# Redesigning a Minibinder for a Polymerase Palm Domain

The target is a DNA-directed DNA polymerase family A palm domain-containing protein from a Gammaproteobacteria bacterium. The binder is a 69-residue minibinder.

Target sequence: MLLAAGVECDFALAEKVVAAYRAKYPMIVKGWWKANDMLGHMVNGDKVKFGCCETRHNKMRLPNGMFLHYEGLTRTGTGRDAEYWYKSPKGRGNHAMRKIYGAMLVENIMQALTRVLMTDQLVKLSMQYDVVMQLHDEIVFTIRTPAIPVAKQLIEKVMTVVPEWMLDLPLAVEINDGANYAECK

Starting binder sequence: DTVVSASFDKREMLLKIAKVLGLPKEFAELIVDAMEADDDDDDDGGSSSSKKRRAALEFLDFLAKKLNN

Here is the predicted structure of the unmutated complex.
Amino acid sequence: MLLAAGVECDFALAEKVVAAYRAKYPMIVKGWWKANDMLGHMVNGDKVKFGCCETRHNKMRLPNGMFLHYEGLTRTGTGRDAEYWYKSPKGRGNHAMRKIYGAMLVENIMQALTRVLMTDQLVKLSMQYDVVMQLHDEIVFTIRTPAIPVAKQLIEKVMTVVPEWMLDLPLAVEINDGANYAECK
Amino acid sequence: DTVVSASFDKREMLLKIAKVLGLPKEFAELIVDAMEADDDDDDDGGSSSSKKRRAALEFLDFLAKKLNN
Repeated sequence: MLLAAGVECDFALAEKVVAAYRAKYPMIVKGWWKANDMLGHMVNGDKVKFGCCETRHNKMRLPNGMFLHYEGLTRTGTGRDAEYWYKSPKGRGNHAMRKIYGAMLVENIMQALTRVLMTDQLVKLSMQYDVVMQLHDEIVFTIRTPAIPVAKQLIEKVMTVVPEWMLDLPLAVEINDGANYAECK
Repeated sequence: DTVVSASFDKREMLLKIAKVLGLPKEFAELIVDAMEADDDDDDDGGSSSSKKRRAALEFLDFLAKKLNN
């Protein structure tokens, strides 16, 4: 966004800004390259650990055994200029290739792991209580009013115990009740 | 019957997932900030918010490639 103040002045300033970012944010650059290297491993068919996940050819294995798929994942260019593309599942009929970066892979993995976590919690809790709604970070139940104090204790106990792949990093759980969903907030 | 809602803090959940992936804290915070920016968008088809998130991730890609020497 530093490009409105005259092109020649903006070029010189842009180089200074880039150098300052490199000097100040080496961990951001390191994280980006770690994520980008995972795309390269997926193209090559390597089996490389990425936290609780693991690369495979054209896919990333999640800790529940399911996969994120990147059909036709390919690399153009070499070394640090490599770019990665895959066939979009959007169903445009022509299967347009879509560019993917390491940061986008990480975002996709984090979204998938959120779903893995919430599904694990849902399975455990739906055995005891009627689940009427599930959101990305929330489970909603209907429970007989006299059972509310016991149910809230059990729900909290179950949800604060996270899966092993989360390395026992506990999550705070907020539990509310009311006559309807609007009053639970 | 009474309705009960149980929820995680979304940012806490995402940051802990990033820690499980072994991501540097500074990188993880940028990714999570981008993901939260999309959540603050209204449901106007998400075109403006999705473009901002994509632009932020593309900027990170640009920085990494330009700072890579």

Every structure and every effect described here is a plausible model prediction that no experiment has confirmed.

The modelled site has three parts. Binder strand 1 (residues 2 to 7) lines up with target strands around Glu138 to Ile143 and Glu174 to Gly178. Helix 1 lies over a largely greasy surface that includes Met110, Leu113, Leu117 and Leu171. Helices 2 and 3 cover target helices around Tyr21, Ile28, Trp32 and Ala103, with Arg80 and Tyr101 at the edge. Each variant below is built on the parent sequence, meaning the best design so far.

## 1. Ala64Gly/Asn68Ala

Problem: Both mutations lie near the end of helix 3, facing Trp32, Trp33 and Arg80. Indicate whether Ala64Gly/Asn68Ala raises, lowers, or preserves predicted binding to the target.

Solution: Raises it, according to the model, and this variant becomes the parent sequence. Asn68 hydrogen-bonds to Arg80 and touches Trp33; Ala68 gives up those bonds and rests against Trp32 and Trp33. Gly64 loses most of Ala64's contact with Trp32, along with a backbone hydrogen bond to Trp33. A small nonpolar residue probably suits the tryptophan pair, but the two mutations are not separated.

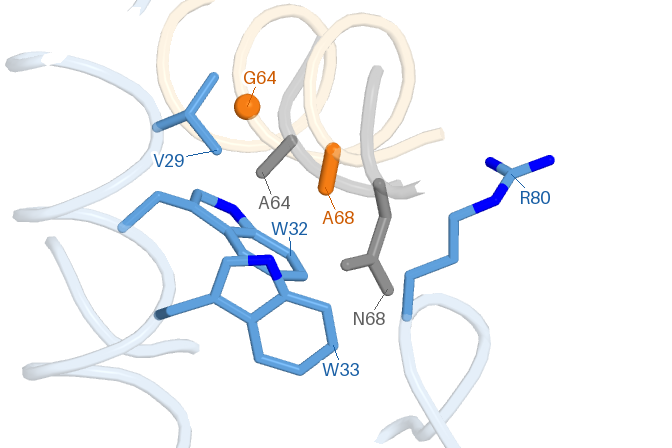
Ala64Gly and Asn68Ala near target residues Trp32, Trp33 and Arg80, with the old side chains gray, the new ones orange and the target blue. Dashes in these pictures mark polar contacts in a single prediction; the text counts only contacts that most of the models share.

## 2. Glu26Asp/Leu57Tyr/Leu60Val

Problem: Glu26 is on helix 2 near Met27, while Leu57 and Leu60 are on helix 3 near Ala103. Could you give me your best estimate of whether Glu26Asp/Leu57Tyr/Leu60Val strengthens, weakens or preserves binding to the target?

Solution: Preserves it, by this computed estimate, so the parent sequence stays. Tyr57 gains a hydrogen bond to Glu107 and touches Ala103 and Met104, but leaves Tyr101. The shorter Val60 loses Ala103, and Asp26 keeps Met27 but not Lys24. The gains and losses may roughly cancel.

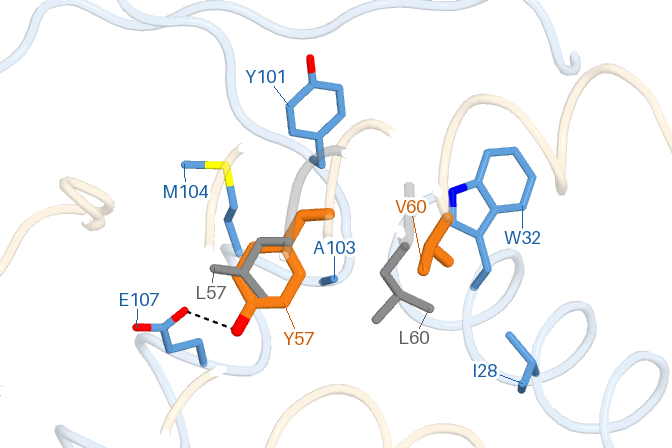
Leu57Tyr and Leu60Val near target residues Trp32, Tyr101, Ala103 and Glu107.

## 3. Glu12Asp/Ile17Glu

Problem: Both residues are on helix 1, with Ile17 set against Met110 and Leu113. Hypothetically, would Glu12Asp/Ile17Glu make this binder worse at binding the target or better?

Solution: Neither better nor worse, the model predicts; the parent sequence stays. Glu17 still touches Met110 and Leu113, and its side chain adds hydrogen bonds to Thr114. That polar partner may offset the cost of placing a charge on a greasy surface. Asp12 has no lasting contact, but Glu12 had only a faint one, with Ala172.

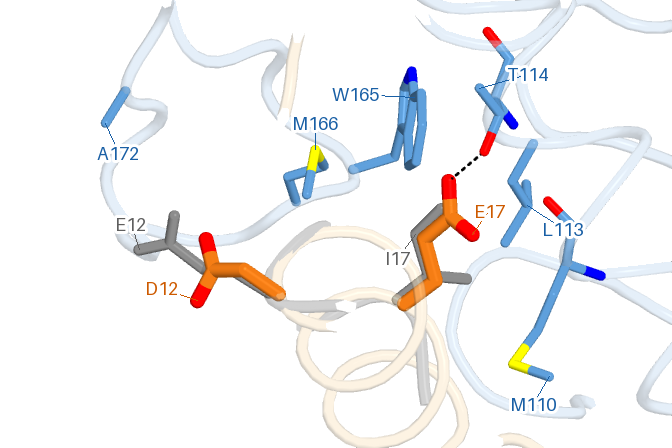
Glu12Asp and Ile17Glu near target residues Met110, Leu113, Thr114 and Ala172.

## 4. Phe27Tyr/Asp61Glu/Asn69Gln

Problem: Phe27 sits on helix 2 among Ile28, Gly31, Trp32 and Ala35. Asp61 is on helix 3 by Trp32 and Tyr101, and Asn69 is the last residue, near Arg80. Indicate whether Phe27Tyr/Asp61Glu/Asn69Gln raises, lowers, or preserves predicted binding to the target.

Solution: Raises it, in the model's ranking, and this variant becomes the new parent sequence. Tyr27 keeps all of Phe27's contacts and adds a side-chain hydrogen bond to the backbone of Ala103. Glu61 keeps a hydrogen bond to Trp32 and lies against its ring, while Gln69 reaches Arg80 more fully. Tyrosine plausibly helps by adding a polar group without losing the aromatic ring, though the three mutations share the credit.

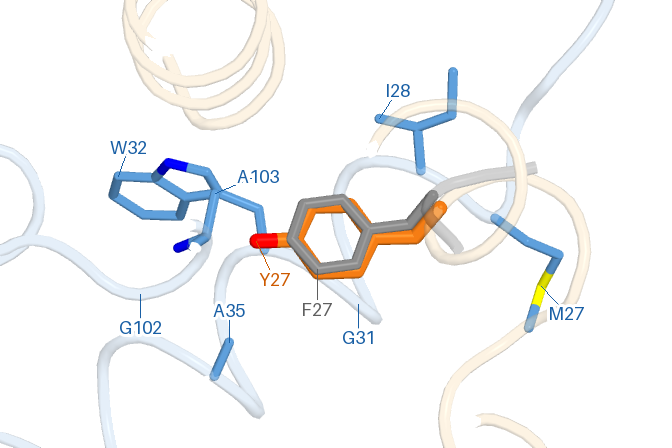
Phe27Tyr near target residues Ile28, Gly31, Trp32, Ala35 and Ala103.

## 5. Thr2Arg/Ile17Leu/Arg54Gln

Problem: Thr2 begins strand 1 near Thr145 and Asp177, Ile17 is on helix 1, and Arg54 is on helix 3 close to the target's Arg98. Could you give me your best estimate of whether Thr2Arg/Ile17Leu/Arg54Gln strengthens, weakens or preserves binding to the target?

Solution: Preserves it, by this modelled estimate; the parent sequence is kept. Arg2 gains a salt bridge with Asp177 but gives up Thr2's hydrogen bond to Thr145, while the backbone pairing with Ile143 holds. Leu17 keeps Met110 and Leu113 and also touches Thr114 and Trp165. Gln54 removes a like-charge approach to Arg98, with no visible overall benefit.

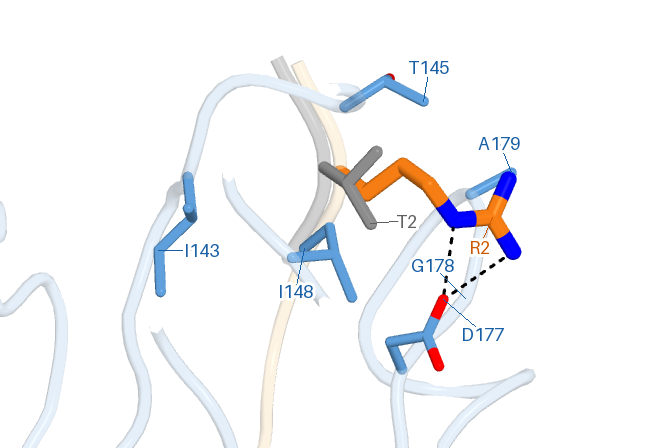
Thr2Arg near target residues Ile143, Thr145, Ile148, Asp177 and Gly178.

## 6. Asp1His/Thr2Arg

Problem: These mutations change the first two residues, beside Ile143 and Asp177. Hypothetically, would Asp1His/Thr2Arg make this binder worse at binding the target or better?

Solution: Neither, by prediction, and the parent sequence remains. His1 keeps Ile143 and adds Arg144. Arg2 again exchanges the hydrogen bond to Thr145 for a salt bridge with Asp177, which looks like an even trade.

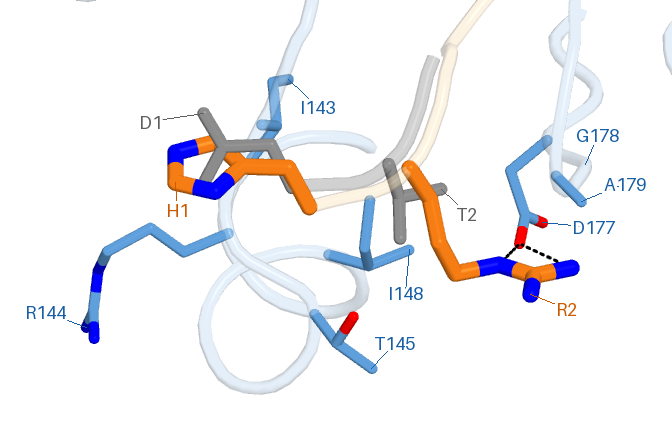
Asp1His and Thr2Arg near target residues Ile143, Arg144, Thr145 and Asp177.

## 7. Ser7Lys/Gly45Asp

Problem: Ser7 ends strand 1 beside Glu138, and Gly45 sits in a loop away from the target. Indicate whether Ser7Lys/Gly45Asp raises, lowers, or preserves predicted binding to the target.

Solution: Preserves it, the model suggests, so the parent sequence is unchanged. Lys7 touches Asp137 as well as Glu138 and keeps the backbone pairing with Glu174. Its positive charge should suit these acidic neighbors, yet no net gain appears. Residue 45 has no steady target contact before or after.

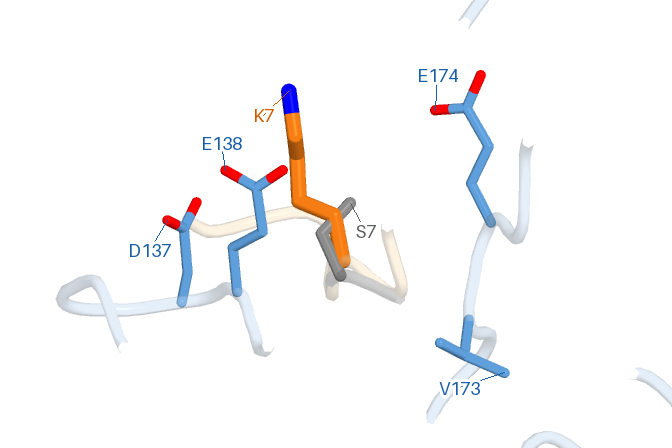
Ser7Lys near target residues Asp137, Glu138, Val173 and Glu174.

## 8. Asp9Lys/Lys10Arg/Lys16Asn

Problem: Asp9 is in the loop before helix 1, and Lys10 and Lys16 are on that helix, near Asp137 and Leu169 respectively. Could you give me your best estimate of whether Asp9Lys/Lys10Arg/Lys16Asn strengthens, weakens or preserves binding to the target?

Solution: Preserves it, by this predicted estimate; the parent sequence stays. Lys9 pairs backbone to backbone with Ala172, and Arg10 forms a salt bridge with Asp137. The shorter Asn16 keeps its hydrogen bond to the backbone of Pro170 but loses Leu171. Contacts made and lost may balance.

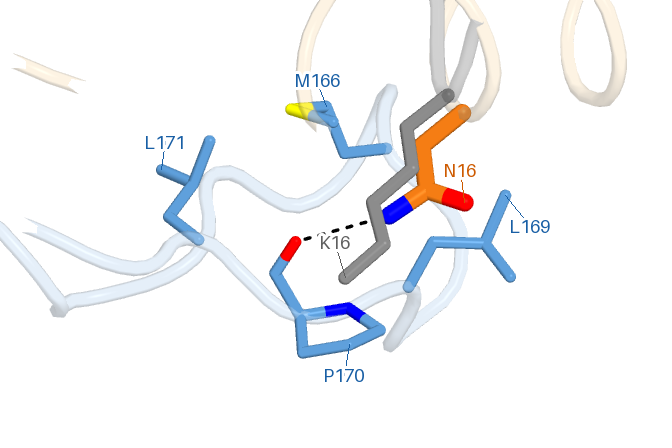
Lys16Asn near target residues Met166, Leu169, Pro170 and Leu171.

## 9. Thr2Arg/Ser7Lys/Gly45Asp

Problem: This variant changes both ends of strand 1 and the distant loop residue. Hypothetically, would Thr2Arg/Ser7Lys/Gly45Asp make this binder worse at binding the target or better?

Solution: Neither better nor worse, in the model's view, and the parent sequence holds. Arg2 forms its salt bridge with Asp177 and Lys7 lies along Asp137 and Glu138, while both keep their backbone pairing. Small losses elsewhere, such as Met13 leaving Leu117, may absorb any benefit from the added charges.

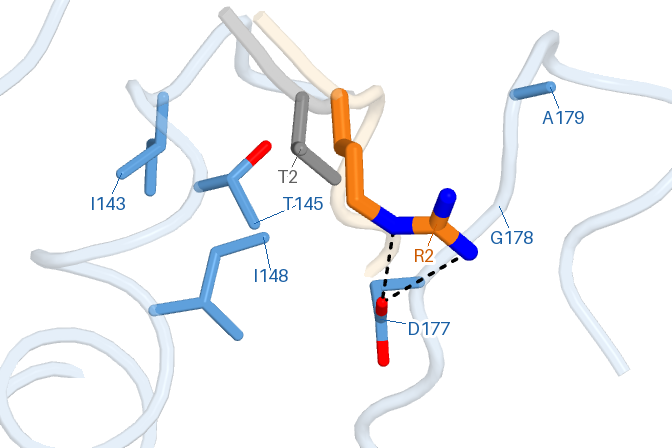
Thr2Arg near target residues Ile143, Thr145, Ile148 and Asp177.

## 10. Lys10Phe/Leu21Tyr/Tyr27Ser

Problem: Lys10 and Leu21 are on helix 1, Leu21 lying among Phe50, Ile109 and Leu113. Tyr27 is the helix 2 residue against Trp32. Indicate whether Lys10Phe/Leu21Tyr/Tyr27Ser raises, lowers, or preserves predicted binding to the target.

Solution: Lowers it, and by a large margin in the model; the parent sequence stays. Ser27 keeps only Trp32, losing Ile28, Gly31, Ala35 and the hydrogen bond to Ala103. Tyr21 gains hydrogen bonds to the backbone of Phe50 and Cys52 but loses Leu113, and Phe10 gains contacts including Met118. The loss of the ring at position 27 is a likely contributor, though the variant does not isolate it.

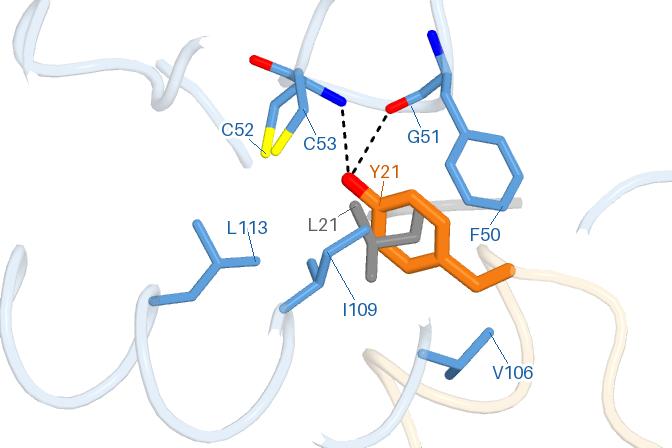
Leu21Tyr near target residues Phe50, Cys52, Val106, Ile109 and Leu113.

## 11. Val4Leu/Ser7Arg/Glu61Trp

Problem: Val4 and Ser7 are on strand 1, by Phe141 and Glu138, and Glu61 is on helix 3 against Trp32. Could you give me your best estimate of whether Val4Leu/Ser7Arg/Glu61Trp strengthens, weakens or preserves binding to the target?

Solution: Weakens, by this computed estimate, so the parent sequence is retained. Leu4 reaches more residues, including Ile148 and Ile155, and Arg7 gains a salt bridge with Glu138. Trp61 still covers Trp32 and Tyr101, but the side-chain hydrogen bond from Glu61 is gone, as is Tyr27's bond to Ala103. The contacts do not clearly explain the decline.

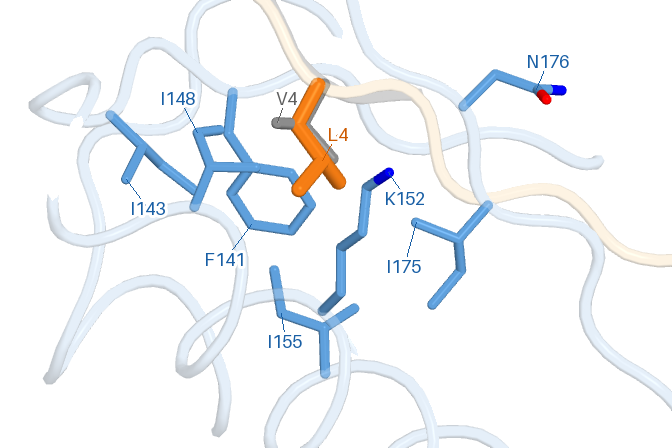
Val4Leu near target residues Phe141, Ile143, Ile148, Ile155 and Ile175.

## 12. Phe8Trp/Lys16Arg/Arg53Phe

Problem: Phe8 follows strand 1 and fills a greasy pocket, Lys16 is on helix 1, and Arg53 on helix 3 pairs with Glu107. Hypothetically, would Phe8Trp/Lys16Arg/Arg53Phe make this binder worse at binding the target or better?

Solution: Worse, the model predicts, and the parent sequence stays. Trp8 hydrogen-bonds to Gln121 but loses Leu117, Leu171 and Val173. Phe53 touches Glu107 without the salt bridge, whereas Arg16 widens its contacts around Leu169. Losing a charge pair probably hurts, but the bulkier Trp8 may matter too.

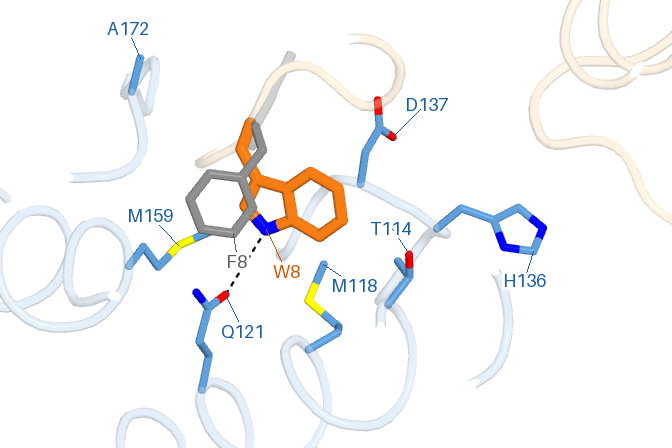
Phe8Trp near target residues Thr114, Met118, Gln121, Asp137 and Met159.

## 13. Ala6Arg/Ile17Val/Pro24His

Problem: Ala6 is on strand 1 opposite Ile139, Ile17 is on helix 1, and Pro24 is in the loop before helix 2. Indicate whether Ala6Arg/Ile17Val/Pro24His raises, lowers, or preserves predicted binding to the target.

Solution: Lowers it, by prediction; the parent sequence is kept. Arg6 hydrogen-bonds to Gln121, but the backbone pairing with Ile139 disappears and nearby Phe8 loses Leu117 and Met159. Val17 keeps its contacts, and His24 loses only Gly31. The large charged side chain at position 6 is a reasonable suspect, not a proven one.

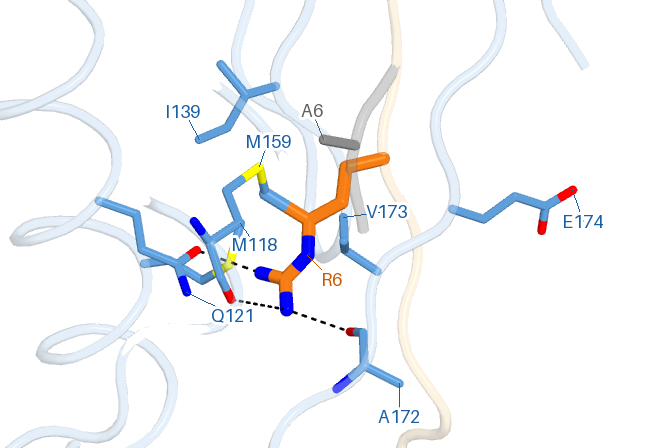
Ala6Arg near target residues Gln121, Ile139, Met159 and Val173.

## 14. Thr2Arg/Lys10Arg

Problem: One mutation is at the start of strand 1 and the other at the start of helix 1, near Asp137. Could you give me your best estimate of whether Thr2Arg/Lys10Arg strengthens, weakens or preserves binding to the target?

Solution: Preserves it, by this modelled estimate, and the parent sequence remains. Arg2 makes the salt bridge with Asp177 and loses the Thr145 hydrogen bond. Arg10 touches Asp137 more firmly than Lys10, this time without a salt bridge. Both mutations keep a positive or polar side chain near acidic residues, which may be why little changes.

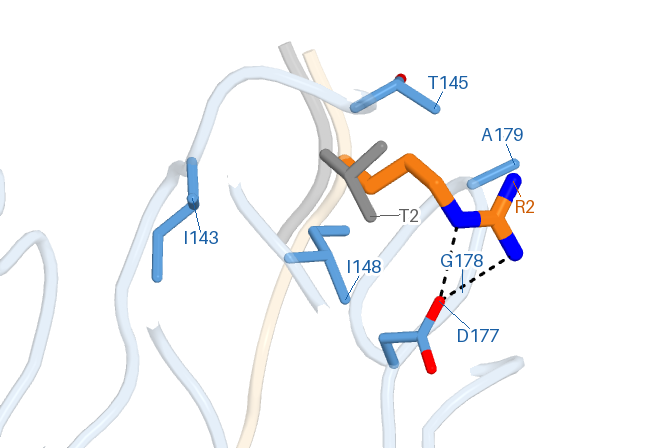
Thr2Arg near target residues Ile143, Thr145, Ile148 and Asp177.

## 15. Thr2Arg/Met13Phe

Problem: Met13 is on helix 1, against Thr114, Leu117 and Leu171. Hypothetically, would Thr2Arg/Met13Phe make this binder worse at binding the target or better?

Solution: Neither, according to the model, so the parent sequence stands. Phe13 keeps Thr114, Leu117 and Leu171, trading Asp137 for Met166. It is still a large nonpolar side chain, which probably suits this surface. Arg2 makes its usual exchange, and Phe8 loses some greasy contacts.

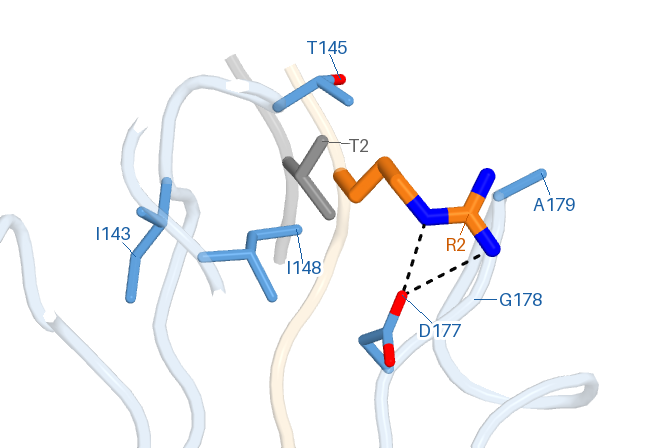
Thr2Arg near target residues Ile143, Thr145, Ile148 and Asp177.

## 16. Asp1Glu/Met13Asp/Leu21Ser

Problem: Asp1 is the first residue, near Ile143, while Met13 and Leu21 both face the greasy surface under helix 1. Indicate whether Asp1Glu/Met13Asp/Leu21Ser raises, lowers, or preserves predicted binding to the target.

Solution: Lowers it, in the model's ranking, and the parent sequence is unchanged. Asp13 hydrogen-bonds to the backbone of Ala172 but loses Thr114 and Leu117. Ser21 only grazes Phe50, Ile109 and Leu113, and Glu1 sits near the like-charged Asp130. Replacing two greasy side chains with polar ones is the likeliest cause, with their shares unknown.

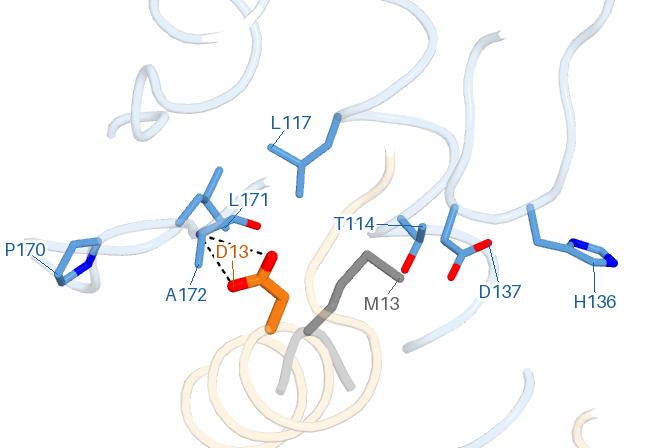
Met13Asp near target residues Thr114, Leu117, Asp137, Leu171 and Ala172.

## The final design and what this target wants

The best design overall is the parent sequence set by variant 4. It carries Ala64Gly, Asn68Ala, Phe27Tyr, Asp61Glu and Asn69Gln, and is predicted to bind far better than the start.

Final binder sequence: DTVVSASFDKREMLLKIAKVLGLPKEYAELIVDAMEADDDDDDDGGSSSSKKRRAALEFLEFLGKKLAQ

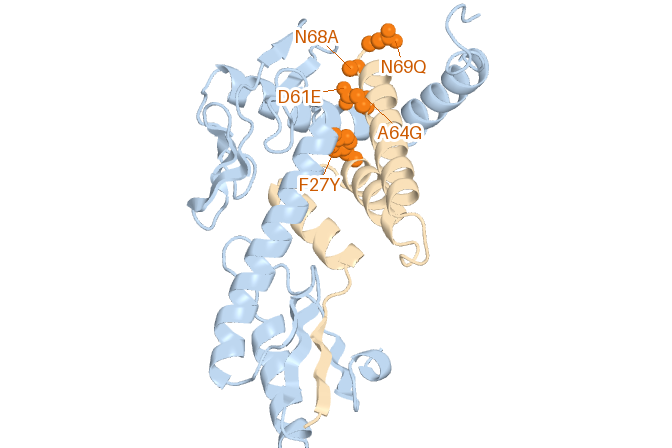
The whole final complex, with the target pale blue, the binder pale orange and the side chains that differ from the start shown as orange spheres.

The predictions favor a binder that keeps strand 1 paired with the target's strands. Position 2 accepts threonine or arginine, position 7 accepts serine or lysine, and position 6 seems best left small. Phe8, Met13 and Leu21 supply greasy contact. Phenylalanine is tolerated at 13, while polar replacements at 13 and 21 appear only in a weakened combination. Position 17 is more forgiving, since leucine, and even a glutamate that finds Thr114, leave predicted binding level.

On the other side, the predictions favor an aromatic residue with a polar group at 27, glutamate at 61 near Trp32, and small alanine at 68 by the tryptophans. Arg53 is worth keeping for Glu107. The main things to avoid are stripping the ring from 27, putting bulk at 6, and giving up greasy contacts under helix 1. Because most mutations were tested in groups, these remain leads to test one at a time.